The binder covered a mostly helical face of a response regulator receiver protein from Nostoc, where a hydrophobic patch lay among acidic side chains and neighboring loops. All structures here were modeled, so every effect on binding is a prediction rather than a measurement.

Target sequence: MLKSSNDLHPNKDRKLLEEIPPKKLLSLKGLKVLAVDDNEDCLCIIAFVLEDYQAQIKRALSADEAIEAVVEWKPDILISDIAMPGKDGYSLIRSIRKKEILEGGFLPAVALTSYWCQDELDQAMDAGFQKLIRKPFEADELVAILIKLTQDT

Starting 64-residue minibinder: MKLYYAENDKGVFYAMSERKRKQYERARERIRSRGYSEEQTEELFIQLERAIKFLARRFAEEAQ

This is the structural model for those sequences.
């Protein structure tokens, strides 16, 4: 009755690759993506990629704009830069997680950062992000992560 | 379907739709005009280059 150590397999992403059908064009149609970054040009690049996947993209230039969009637009997934002036991405995700405790729901969240070390990974996970992507980001990695986090499991 | 080509700073060409070519070219112009640091400009250009490369591959696969 004890759980197996196989549950701790280091290559969890192998199951994702095995379960994806042969390379057909993937689609994010109907997926509502909230992208948050104080840099408008980074948001533009994110939208540039995801529009070809038919995702719906809303852009926020600050944590306050993002919180407003979470309440009003109800995205399916969040992509947020961490280093933003004023309220940073950690403050943003902590606010969202606190709201979820009171009201229910769960917003999958991906952090973006130009600075990467083990401490930042731990801090991002502790704040409530599910994945951390290093800038400059790879478009294929971004799309794959969005698919993985919005699938039911 | 009409093919358009965008050229990066290294002379590499990417096949894409007219809309994507225009978006790519506008994005490059806008990034150059912002007055960002060299480091931030390079980060944005790398991300844009990775994006267009990825989308050009998808575009070619879609045409099959």

Two binder helices lay across target I45 and F48. Each design was made from the template, the best binder so far, and compared with it. Substitutions and position numbers refer to the binder.

The first design changed Q to L at position 23, L to F at 48 and E to N at 62. The glutamine had touched target F48 and E51, the leucine I45 and F48, and the glutamate L25. The set was predicted to be very harmful. The new phenylalanine kept the same partners, but position 23 lost its hydrogen bond to target E51 and position 62 its contact, which may have contributed.

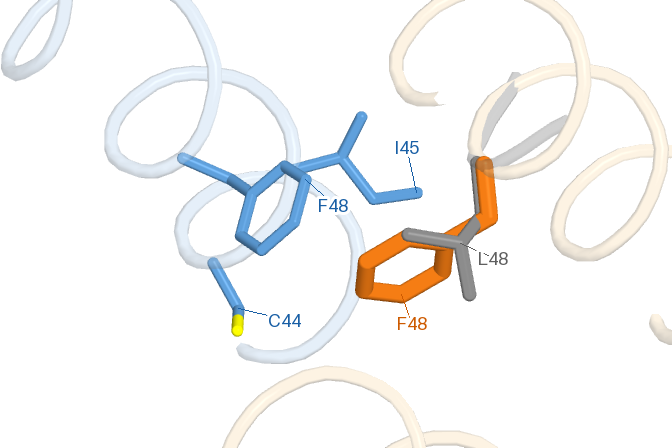
L to F at position 48 beside target C44, I45 and F48, with the old side chain gray, the new orange and the target blue. Here and below, any dashes link polar atoms that lie close in one sampled model; the text goes by what most predictions agree on, which may be fewer bonds.

Next came R to I at position 19, A to L at 51 and R to E at 58. These had respectively contacted target E51, F48, and the cluster of L25, L26, D52 and Y53. This was predicted to be severely harmful. No reliable binding arrangement emerged, possibly because glutamate repelled target D52 or leucine crowded the interface.

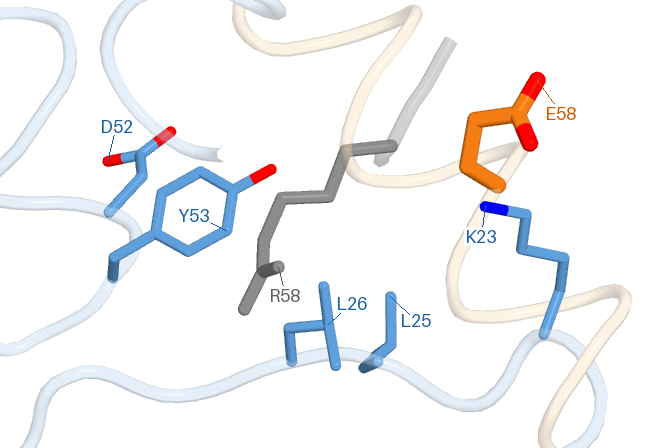
R to E at position 58, overlaid on the earlier pose near target L25, L26, D52 and Y53.

Q to Y at position 23, A to F at 51 and F to S at 54 replaced two neighbors of target F48 and a ring lying against Y53, A139, D140 and V143. The substitutions were predicted to be very harmful. Binder F51 reached target I45, V49 and F137, while serine only hydrogen-bonded to D140. The added bulk apparently could not offset lost packing.

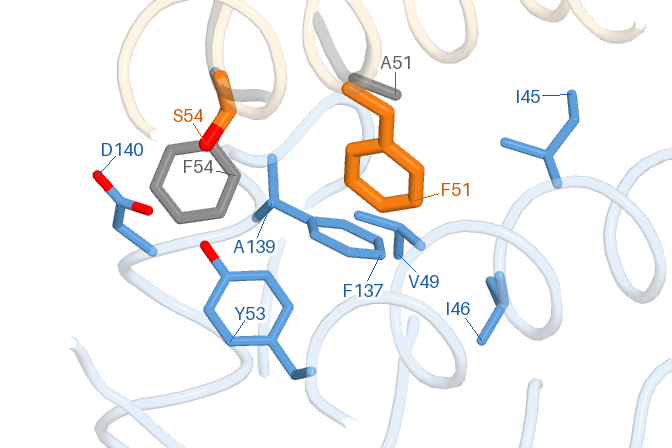
A to F at position 51 and F to S at 54, superimposed near target I45, V49, F137 and D140.

Another design combined R to Y at position 19, Q to M at 47 and L to K at 55. The arginine had paired with target E51, the glutamine touched I45, P136 and F137, and the leucine F48, V49 and D52. It was predicted to be harmful. Methionine added target C42 and K135, but tyrosine made no lasting contact. Lysine traded some packing for salt bridges, perhaps a poor exchange.

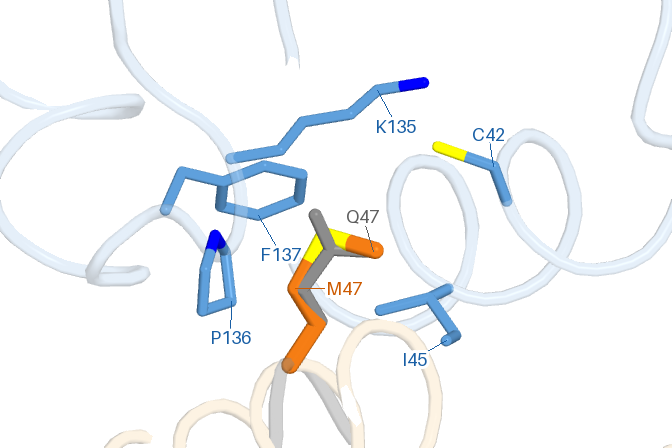
Q to M at position 47 among target C42, I45, P136 and F137.

I to V at position 31, E to H at 43 and Q to K at 47 altered contacts with target D41, S114 and the loop around P136. The result was predicted to be strongly harmful. The binder could not be placed reliably; burying lysine beside target I45 was one plausible cost.

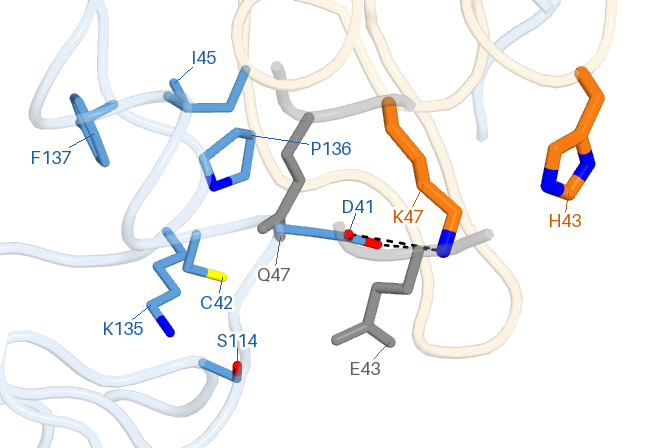
Q to K at position 47 and E to H at 43 near target I45, S114, K135 and P136.

A to I at position 27 came with R to S at 30 and Q to M at 47. The alanine had no steady partner, the arginine paired with target D41, and the glutamine hydrogen-bonded to the F137 backbone. The combination was predicted to be helpful, and all three substitutions entered the template. In a shifted pose, isoleucine met target C44 and F48, serine hydrogen-bonded to D41, and methionine lay against C42, I45, P136 and F137. Fuller hydrophobic coverage probably helped, though no substitution was tested alone.

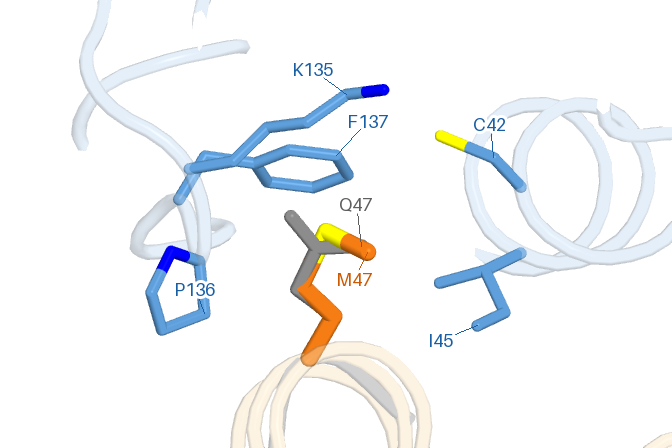
Q to M at position 47, superimposed beside target C42, I45, P136 and F137.

The new template received Q to N at position 23, F to P at 54 and R to K at 58, where the old residues touched target F48, E51, D52, Y53 and D140, among others. This was predicted to be harmful. The binder moved, proline only grazed target D140, and binder K58 and L55 lost contact. Proline likely distorted the second helix.

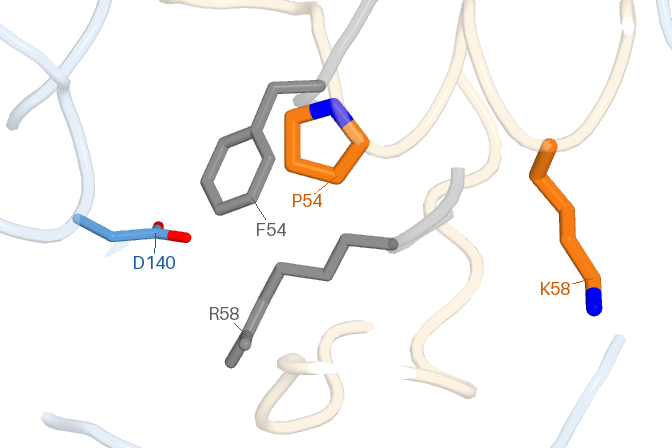
R to K at position 58 and F to P at 54, superimposed near target D140.

Y to F at position 5 lay outside the interface, while L to G at 44 and L to F at 55 replaced leucines touching target N39, D41 and C42, and F48, V49 and D52, respectively. Together they were predicted to be very harmful. The pose shifted, with binder F55 keeping its partners and glycine just brushing target I45. Glycine probably cost both packing and helix stability.

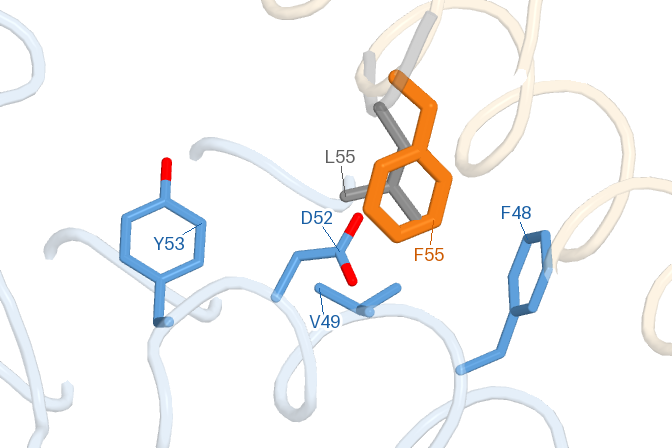
L to F at position 55 beside target F48, V49, D52 and Y53.

Y to A at position 5 and V to R at 12, both noncontacting, accompanied R to K at 58, whose arginine touched target L26, D52 and Y53. These were predicted to be harmless but were not carried forward. Lysine retained target D52 and Y53, suggesting that another long, positive side chain could serve.

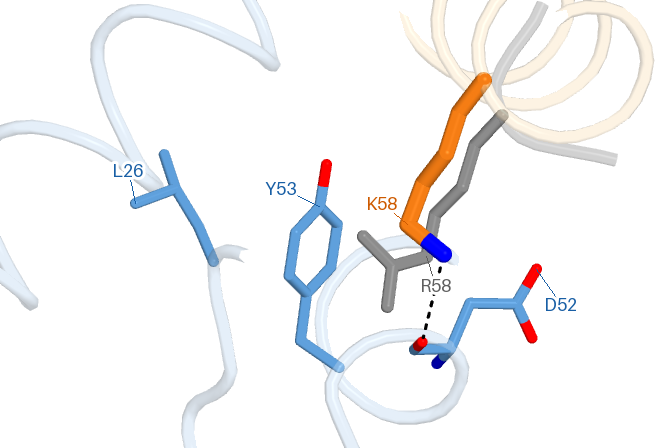
R to K at position 58 near target L26, D52 and Y53.

V to F at position 12, F to L at 13 and K to E at 53 replaced residues without steady target contacts. The predicted effect was neutral, and the template stayed. The replacements found no lasting partners either.

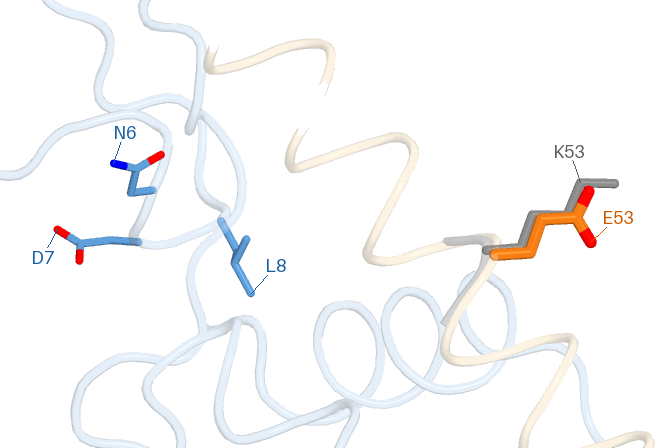
K to E at position 53 with target N6, D7 and L8.

In a design with F to I at position 13, Q to N at 23 and A to L at 56, only the glutamine had touched the target, at F48 and E51. The trio was predicted to be very harmful. The binder shifted, and asparagine reached neither partner, perhaps being too short.

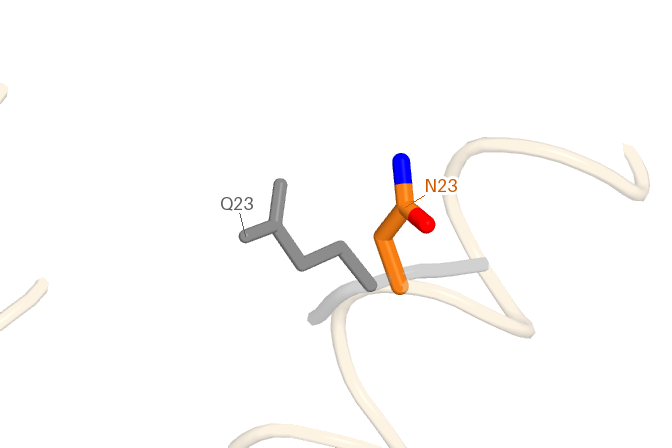
Q to N at position 23, superimposed, with no target residue close enough to draw.

Y to F at position 14, A to L at 51 and R to S at 58 changed a noncontacting residue, a neighbor of target F48, and a hydrogen-bond donor to the L26 and D52 backbones. This was predicted to be strongly harmful. Leucine touched target F48 and V49, and serine met K23, while binder I52 and L55 came off target F48. Extra bulk at 51 may have pried the helix away.

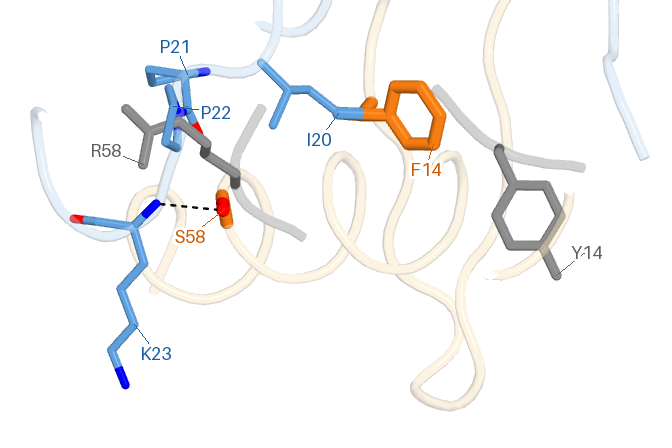
R to S at position 58 and Y to F at 14, superimposed near target I20, P21, P22 and K23.

I to M at position 31 and I to A at 52 replaced residues resting on target D41 and F48, alongside R to K at noncontacting 57. The design was predicted to be severely harmful. It yielded no dependable pose, so contacts could not explain the loss.

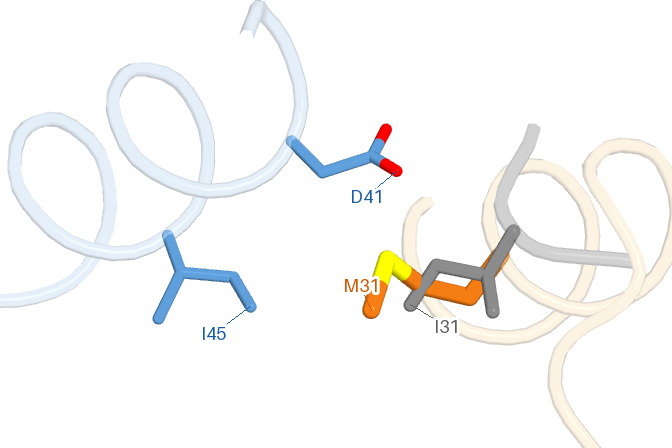
I to M at position 31 beside target D41 and I45.

R to E at position 50, I to V at 52 and R to V at 58 altered a salt bridge to target E138, packing against F48, and backbone hydrogen bonds to P136, L26 and D52. They were predicted to be very harmful. All three positions disengaged as the binder moved, plausibly in part because it lost positive charge facing an acidic surface.

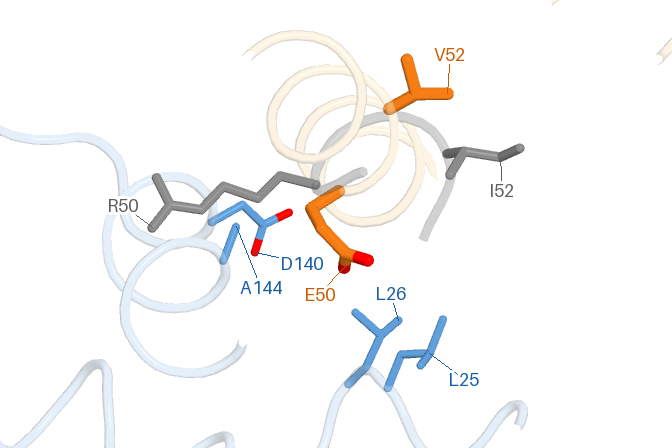
R to E at position 50 and I to V at 52, superimposed near target L25, L26, D140 and A144.

K to M at position 20, R to G at 34 and Y to N at 36 came next. The lysine had contacted target F48 and D52, the arginine E40 and D41, and the tyrosine N39 and D41. The set was predicted to be harmless, leaving the template unchanged. Methionine skimmed target F48, glycine made no contact, and asparagine preserved hydrogen bonds to N39 and D41. Gains elsewhere in the shifted pose may have compensated.

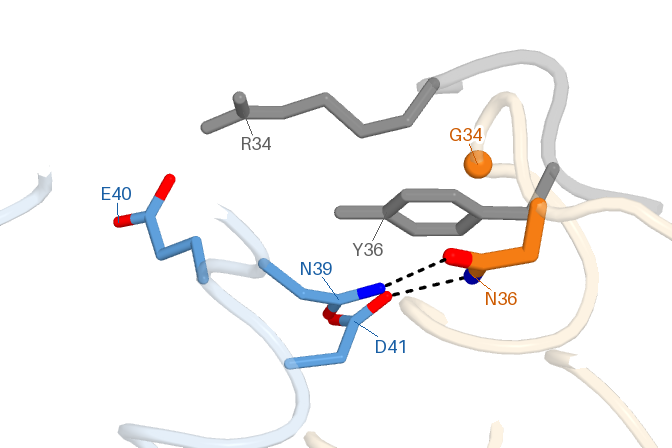
Y to N at position 36 and R to G at 34 beside target N39, E40 and D41.

I to M at position 52, F to V at 54 and R to K at noncontacting 57 changed the packing against target F48, Y53, A139 and D140. This was predicted to be harmless and was not adopted. Methionine held target F48 and valine kept A139 and D140, suggesting that position 54 did not need a ring.

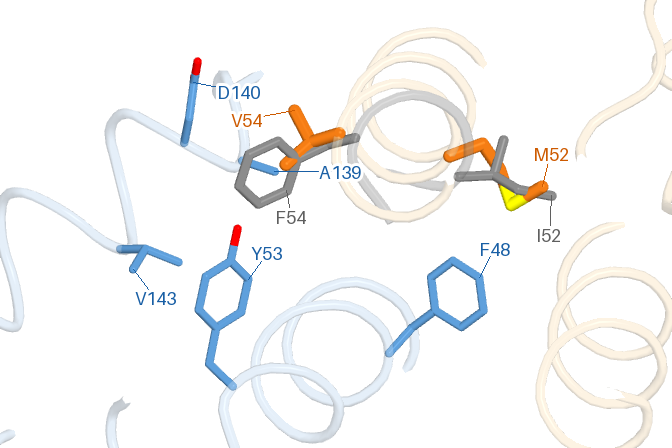
F to V at position 54 and I to M at 52 near target F48, Y53, A139 and D140.

F to R at position 13 and A to L at 15, both off the interface, joined F to L at 54, which had touched target Y53, A139 and D140. The design was predicted to be helpful and became the template. Binder L54 kept those partners in a shifted pose, and the salt bridge to target D52 passed from binder K20 to R58. The contacts did not reveal which substitution mattered.

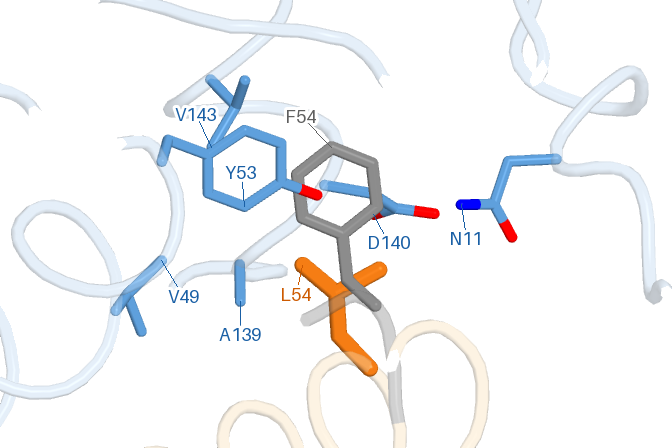
F to L at position 54 beside target Y53, A139 and D140.

That design was the best overall and was predicted to be a large improvement on the start. It carried binder R13, L15, I27, S30, M47 and L54.

Final sequence: MKLYYAENDKGVRYLMSERKRKQYERIRESIRSRGYSEEQTEELFIMLERAIKLLARRFAEEAQ

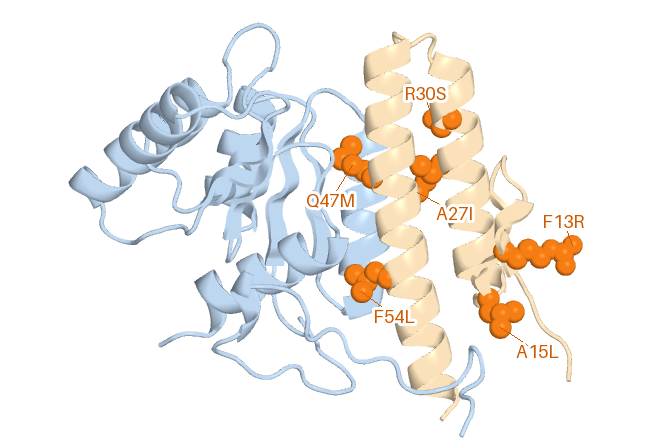
The final complex, with the target pale blue, the binder pale orange and side chains differing from the start as orange spheres.

Although substitutions always came in groups, the predictions favored hydrophobic cover over target C42, C44, I45 and F48, supplied by binder I27, L44, M47, L48 and L55, with isoleucine or methionine at 52 and a small alanine at 51. An aliphatic residue, leucine in the best design, suited 54. Around this core they favored isoleucine at 31, glutamine at 23, a hydrogen-bonding side chain at 36, arginine at 50 facing target E138, and arginine or lysine at 58 facing target D52. They disfavored designs with bulk at 51, shorter side chains at 52, lysine at 47 or 55, glutamate at 50 or 58, or helix breakers at 44 or 54.